Recognition of a CHC2 zinc finger protein by an antibody Fv

The antibody covered a mixed surface of helix, strand and loop on a CHC2 zinc finger domain-containing protein from Mucilaginibacter, where nonpolar side chains lay among charged ones. All structures and binding effects described here were computed, and none was measured.

The target sequence: MTILAGVITANFYMSVTSSNLVNLAAKYMILKESRRSLRGQCPFHEDAGESLMISPDKNIFKCFGCGKEGGPAEFKFAIEQLNKA

The starting Fv: VH: QVQLTESGPGLVAPSQSLSITCTVSGFSLKDDLIHWVRQPPGKGLEWLVVIFINGRTNYNSALKSRLSISKDNSKSQVFLKMNSLQTDDTAMYYCARAPPIDYWGQGTTLTVSS VL: DIELTQSPATLSVTPGDSVSLSCRASQSVFSFLHWYQQKSHESPRLLIKYASELESGIPSRFSGSGSGTDFTLSINSVETEDFGMYFCQQSGGSPFTFGGGTKLEIK

Co-folded model of the target and the binder:
Amino acid sequence: MTILAGVITANFYMSVTSSNLVNLAAKYMILKESRRSLRGQCPFHEDAGESLMISPDKNIFKCFGCGKEGGPAEFKFAIEQLNKA
Amino acid sequence: QVQLTESGPGLVAPSQSLSITCTVSGFSLKDDLIHWVRQPPGKGLEWLVVIFINGRTNYNSALKSRLSISKDNSKSQVFLKMNSLQTDDTAMYYCARAPPIDYWGQGTTLTVSS
Amino acid sequence: DIELTQSPATLSVTPGDSVSLSCRASQSVFSFLHWYQQKSHESPRLLIKYASELESGIPSRFSGSGSGTDFTLSINSVETEDFGMYFCQQSGGSPFTFGGGTKLEIK
Repeated sequence: MTILAGVITANFYMSVTSSNLVNLAAKYMILKESRRSLRGQCPFHEDAGESLMISPDKNIFKCFGCGKEGGPAEFKFAIEQLNKA
Repeated sequence: QVQLTESGPGLVAPSQSLSITCTVSGFSLKDDLIHWVRQPPGKGLEWLVVIFINGRTNYNSALKSRLSISKDNSKSQVFLKMNSLQTDDTAMYYCARAPPIDYWGQGTTLTVSS
Repeated sequence: DIELTQSPATLSVTPGDSVSLSCRASQSVFSFLHWYQQKSHESPRLLIKYASELESGIPSRFSGSGSGTDFTLSINSVETEDFGMYFCQQSGGSPFTFGGGTKLEIK
């Protein structure tokens, strides 16, 4: 199990450092490790908690507060709509 | 050429307020974050606050009651205010670009003394 | 708060020596750990970002490794311009915190 655990951990770290979504989201929020995902305060609504989650492996996000979800393009679009407001 | 320049009052009496301006060039405040970090003489670095590109903020909870940050994207300026200054607020104050914190201003010294 | 503990506090070396500086976090910061150099009367300078990525313009004798809670900055063949303070900084939790620093000084 050690070899498999080491491979899984290495792949997770590699996916986070090379993820387009993680790098993009870090410009708008503080990302905290939570098991195999990252989470933080959603930039798209008045989030009192840490409702937005990112799966680096899948390069997707979902906010369990406001329901916005998708990949880097959807995140960038949502940010652009906020900047226009 | 990325640059950040802090401008502040230098010397302030206890109980007064600090206002510092960070003026940036070589990048847009619509693209990158700004952090404020201070360093007391001969001591380590203390993170104060970040303002994100969408204007949302996150404050060091130990100082949150005394800090406020804002920015004006069109002027390329970020403003830090700290109230109720005491002598242990004496430090070099830096603004810095992120993420990660990569470019730092030269800093501006604040001395809080009667 | 996530505490970063740097060791040793002081490291005395001769130019040409290779050294390793340690930074340990009180809880996991994933790979959100960065290394800075600060020389006397200067602003900090980013060396390594995200645990192991060398910042542009930084000499290749600097390298970083680690993840989670245990991180290392390595300097291969220390040069005279490398003497100064070294700080680690985490961005994996709020507040962002810095280590207490390691002073690299000439023996």

Residues are numbered sequentially along each chain, not by an antibody convention. Antibody residues are marked heavy or light, and unmarked residues belong to the target. Initially the heavy chain covered Ala26 through Ile30, with a salt bridge from heavy Asp32 to Lys27, while the light chain lay over Phe12, Tyr13, Val16, Leu31, Glu33 and Leu38. Each design was made from the best design so far and compared with it.

Our model estimated that light S91T greatly diminished binding. Light Ser91, in CDR-L3, had only grazed Ile30 and Leu31, and the mutant could not be placed reliably on the target. The extra methyl group may have crowded the loop, but the contacts offered no explanation.

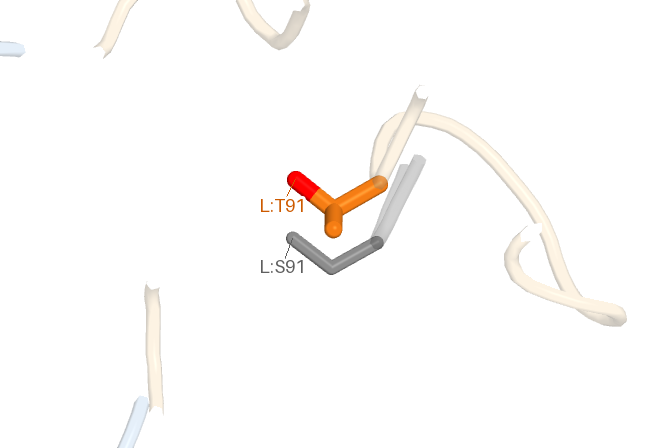
Light S91T, with no target residue near enough to draw; close-ups show the old side chain in gray, the new in orange and target residues in blue. Dashes in these pictures mark polar contacts in a single prediction; a bond that most other predictions lack is treated as absent in the text.

The light F32Y variant was predicted to bind far less avidly than the starting design. Light Phe32, in CDR-L1, had rested against Val16, Leu31 and Leu38, and with tyrosine no dependable complex emerged. The added hydroxyl probably brought unwanted length and polarity to this hydrocarbon patch.

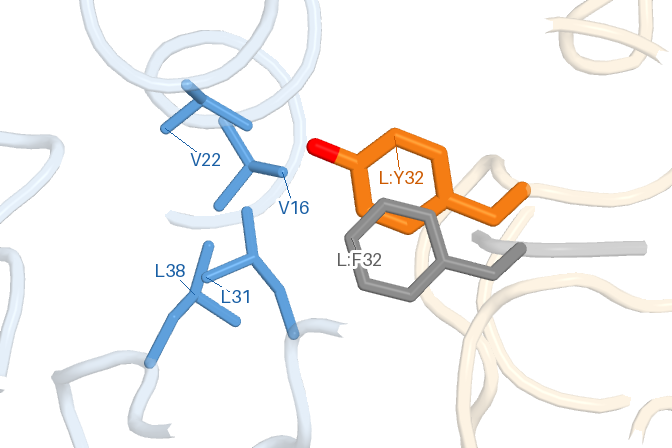
Light F32Y beside Val16, Val22, Leu31 and Leu38.

Heavy D31T/I53L with light S31T/F32V was modelled as a far poorer binder, and its position was uncertain. Heavy Asp31 had formed a backbone hydrogen bond to Lys27, heavy Ile53 had met Tyr28, and light Ser31 had skimmed Tyr13 and Thr17. Valine may have been too short for the patch light Phe32 had covered, but no mutation could be singled out.

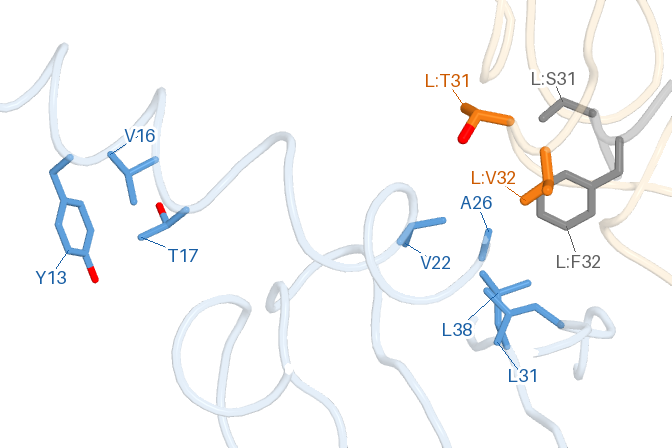
Light S31T/F32V near Tyr13, Val16, Thr17, Leu31 and Leu38.

For heavy F52L/I101M with light F30L, predicted affinity declined steeply and the binding mode was unresolved. Two interface rings were replaced together: heavy Phe52 had covered Tyr28, Met29 and Ile30, and light Phe30 had covered Phe12, Tyr13, Val16 and Glu33. Heavy Ile101 had no lasting target contact. The cause could have been any one mutation or their combination.

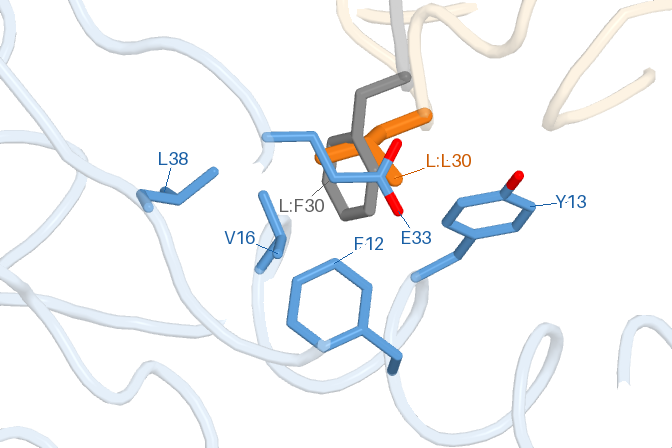
Light F30L with Phe12, Tyr13, Val16, Glu33 and Leu38.

Our model estimated that heavy K30T/F52L/N54L boosted binding, and it became the best design so far. Heavy Leu52 kept the ring's contacts, so this CDR-H2 position did not require an aromatic residue. Heavy Asn54 had brushed Pro43 and Asn83, whereas leucine settled against Tyr28, plausibly burying more nonpolar surface. Heavy position 30 stayed out of contact, and the individual contributions were not separated.

The surroundings also shifted. Heavy Ile53 gained a backbone-to-backbone hydrogen bond with Lys27, heavy Arg56 traded a bond to the His45 backbone for one to that of Gln41, and light Phe30 reached Arg36. Light Ser28 lost its bond to Glu33, and light Phe96 left Ile30.

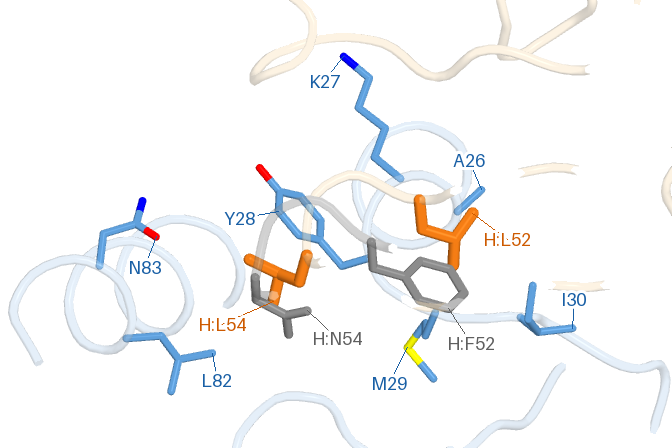
Heavy F52L/N54L with Lys27, Tyr28, Met29, Ile30 and Asn83.

The variant carrying heavy L52I and light G92A was expected to bind much less avidly, and had no trustworthy placement. Heavy Leu52 had spanned Tyr28 through Ile30, while light Gly92 had just reached Glu33. Isoleucine branches nearer the backbone and alanine restricts a loop more than glycine, so either might have spoiled the fit.

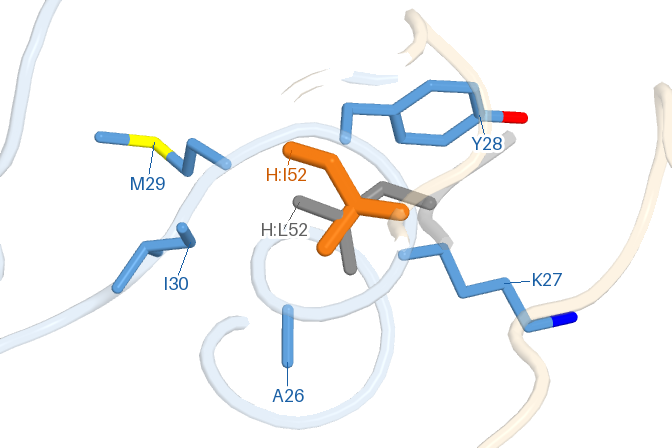
Heavy L52I alongside Ala26 through Ile30.

Light E53S/G92H was predicted to yield a poorer binder. Light position 53 had no persistent target contact as either residue. Light His92 pressed against Glu33, where glycine had made only a glancing contact, and light Phe30 lost Arg36. The new bulk may have disturbed neighboring packing, although the serine could also have contributed.

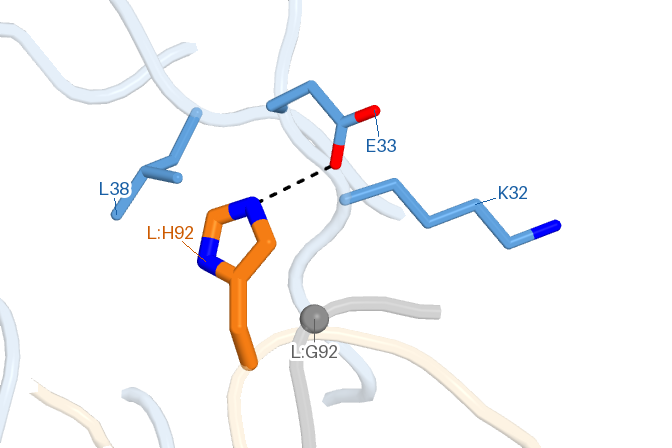
Light G92H near Lys32, Glu33 and Leu38.

Computed affinity fell sharply for heavy L33G with light F30L, and no reliable complex was obtained. Heavy Leu33 had lain against Lys27, and light Phe30 by then against Glu33, Arg36 and Ser37. Glycine may have removed support for the lysine's hydrocarbon stem and loosened CDR-H1, but its effect was not isolated.

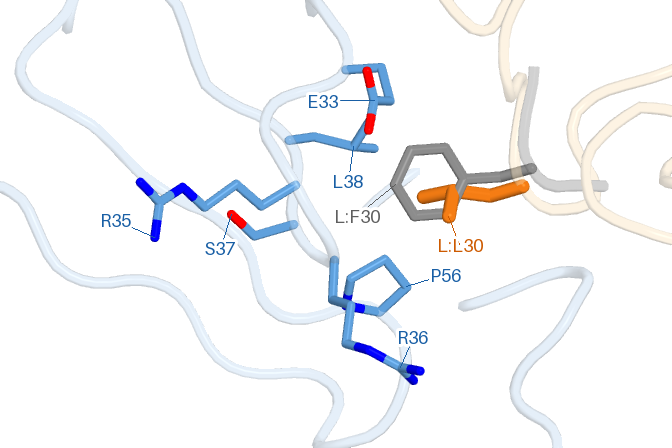
Light F30L with Glu33, Arg36, Ser37, Leu38 and Pro56.

Our model estimated that heavy L52N/N58I severely weakened binding, leaving the antibody's placement in doubt. Both original residues had contacted Ile30, and heavy Leu52 had also met Tyr28 and Met29. A polar amide was plausibly ill suited to that nonpolar surface, though isoleucine at heavy position 58 might equally have crowded it.

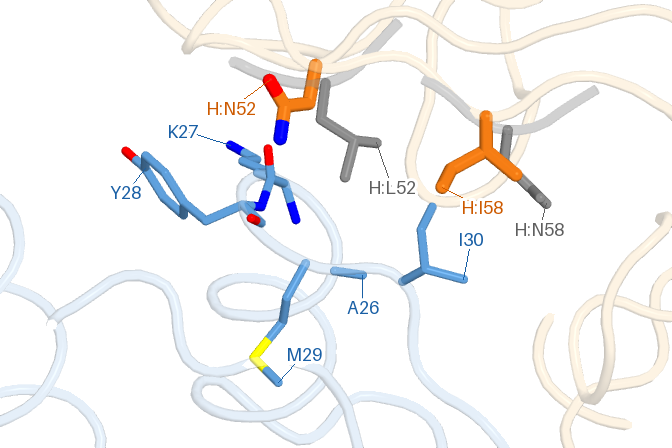
Heavy L52N/N58I laid onto the earlier design's pose, with Ala26 through Ile30.

The light G92E variant was predicted to bind less avidly than the best design so far. Unlike glycine, the glutamate hydrogen-bonded to the Glu33 backbone and reached Leu38, but it also set its negative charge beside that of Glu33. Repulsion probably offset the new contacts. Since the alanine and histidine designs had also fallen behind, this loop position may additionally have needed glycine's small size or flexibility.

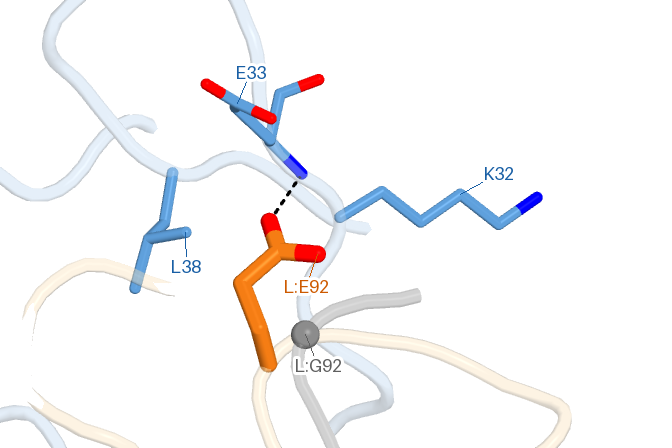
Light G92E near Lys32, Glu33 and Leu38.

Light F32L was modelled as a better binder and was carried forward. In the preceding complex light Phe32 had contacted only Val22, whereas leucine engaged Val16, Val22 and Leu38. Light Gly92 gained a backbone-to-backbone hydrogen bond with Glu33, and heavy Pro99 met Ala26. Leucine apparently fitted this aliphatic patch more closely than a rigid ring, while keeping reach that valine lacked.

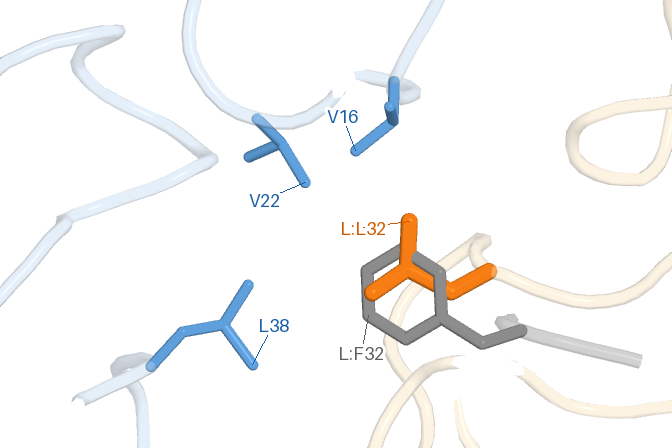
Light F32L with Val16, Val22 and Leu38.

Predicted affinity improved with heavy I34V/I53V, and both mutations were kept. Heavy position 34 remained out of contact. Heavy Val53 preserved isoleucine's backbone bond to Lys27 and its packing against Lys27 and Tyr28, and heavy Pro99 now reached Asn23. A small settling of the loops was possible, but the contacts did little to explain the gain.

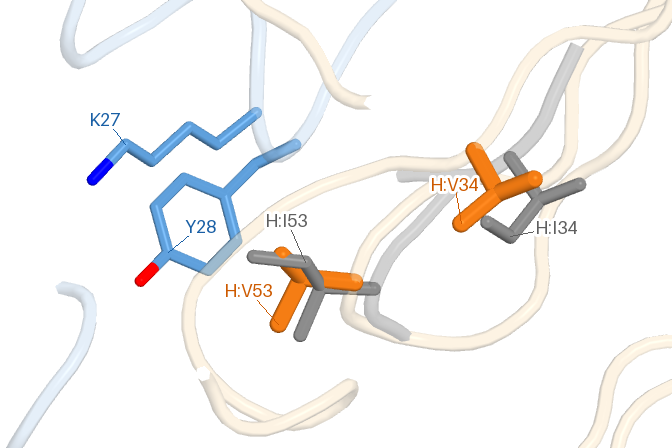
Heavy I34V/I53V, with Lys27 and Tyr28.

Our model estimated that light F30L alone strengthened binding, making it the best design so far. Leucine retained the ring's contacts with Glu33, Arg36, Ser37 and Leu38 and gave up Pro56, so any advantage presumably lay in fit rather than coverage. The earlier setbacks involving this mutation may have reflected its partner mutations or the different background.

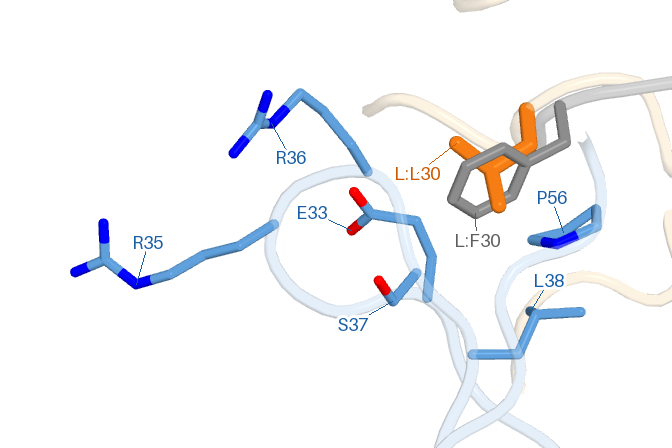
Light F30L with Glu33, Arg36, Ser37, Leu38 and Pro56.

The heavy N58S variant was expected to bind about as well as the best design so far, and was not adopted. Serine met Ile30 as asparagine had, suggesting that the amide was dispensable there.

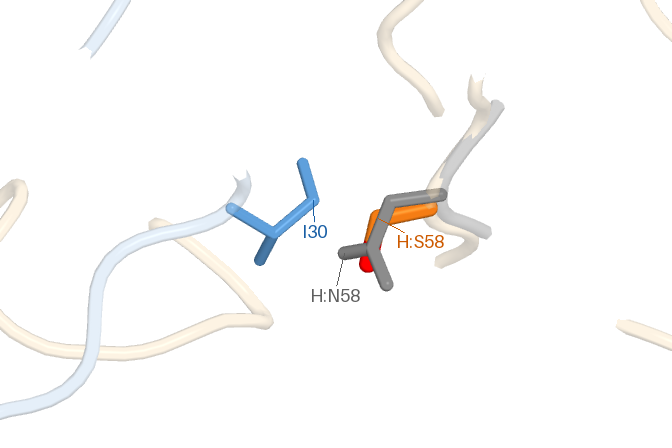
Heavy N58S beside Ile30.

Heavy V50A/L54G with light Y50M/G93N was predicted to produce a much poorer binder. Heavy Ala50 lost valine's slight contact with Ile30, and heavy Gly54 left Tyr28. Light Tyr50 had rested on Asn23 and hydrogen-bonded to it, but methionine only skimmed Asn20 and Asn23. Heavy Asp31 also lost its bond to Lys27, and light Leu30 left Arg36 and Ser37. New hydrogen bonds from light Asn93 to Glu33 and heavy Arg56 to Gln41 apparently did not compensate.

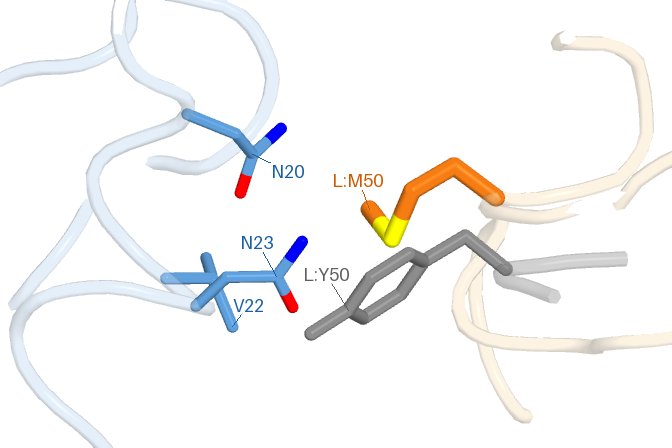
Light Y50M with Asn20, Val22 and Asn23.

For heavy L54Y/P99G with light Y50N/G93S, the prediction was a large decline in affinity. Heavy Tyr54 kept Tyr28, added Leu82 and hydrogen-bonded to Asn83. However, heavy Pro99 had covered Asn23, Ala26 and Lys27, with a backbone bond to Asn23, and glycine scarcely reached Asn23. Light Asn50 lost tyrosine's hold on that same residue, and light Ser93 made no lasting contact. Weakened recognition of Asn23, shared with the previous design, was a plausible but unisolated cause.

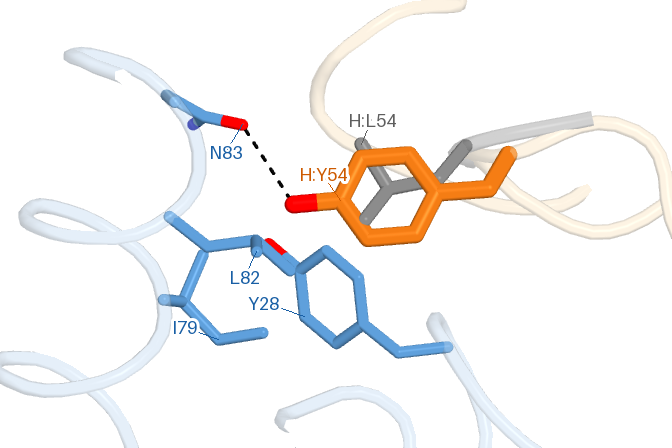
Heavy L54Y with Tyr28, Ile79, Leu82 and Asn83.

Our model estimated that heavy V53I/N58S/A98G/P100A enhanced binding, and all were retained. Heavy Ile53 and Ser58 kept their predecessors' contacts, heavy Gly98 stayed clear of the target, and heavy Ala100 grazed Asn23 as proline had. Heavy Asp32 and Leu52 gained packing against Lys27, while heavy Asp31 lost its bond to it. N58S alone had been neutral, so the restored isoleucine or greater freedom around heavy Pro99 in CDR-H3 may have helped.

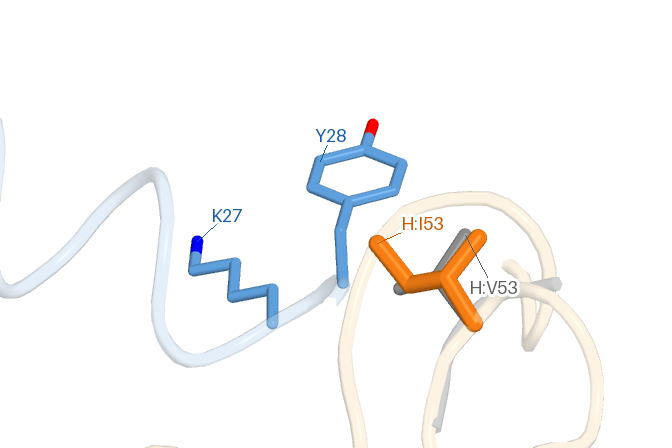
Heavy V53I beside Lys27 and Tyr28.

That design was the best overall, with a confidently modelled interface and far better predicted binding than the start. It differed by heavy K30T/I34V/F52L/N54L/N58S/A98G/P100A and light F30L/F32L.

The final Fv: VH: QVQLTESGPGLVAPSQSLSITCTVSGFSLTDDLVHWVRQPPGKGLEWLVVILILGRTSYNSALKSRLSISKDNSKSQVFLKMNSLQTDDTAMYYCARGPAIDYWGQGTTLTVSS VL: DIELTQSPATLSVTPGDSVSLSCRASQSVLSLLHWYQQKSHESPRLLIKYASELESGIPSRFSGSGSGTDFTLSINSVETEDFGMYFCQQSGGSPFTFGGGTKLEIK

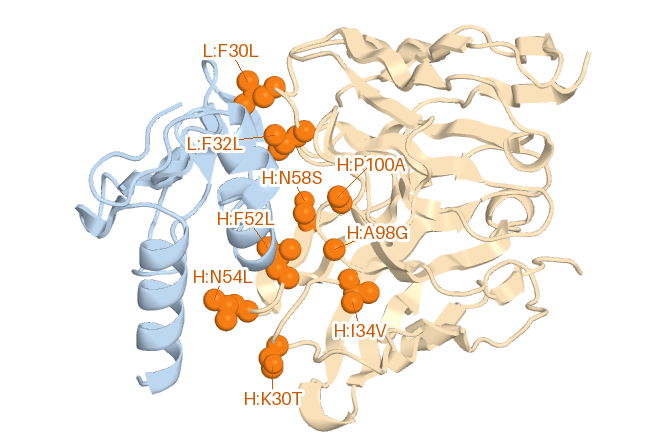
The final complex, with the target pale blue, the binder pale orange and side chains differing from the start as orange spheres.

The predictions favored enclosing Lys27 with a salt bridge from heavy Asp32, a backbone bond from heavy position 53, and nonpolar packing from heavy Leu33, Leu52 and Pro99. Along Tyr28 to Ile30 they favored leucine at heavy 52 and 54, isoleucine or valine at heavy 53, and serine or asparagine at heavy 58. Heavy Arg56 bonded to the Gln41 and Cys42 backbone, and light Tyr50 shared Asn23 with heavy Pro99, both pairings worth preserving. Leucine was preferred to phenylalanine at light 32, facing Val22 and Leu38, and in the improved background at light 30, facing Glu33 and Arg36 to Leu38. Glycine was favored at light 92, against the Glu33 backbone.

The clearest things to avoid were threonine at light 91, tyrosine at light 32 and an acidic side chain beside Glu33. Less certainly, because the mutations came in groups, the predictions disfavored isoleucine or asparagine at heavy 52, and glycine in place of the residues packed around Asn23, Lys27 and Tyr28.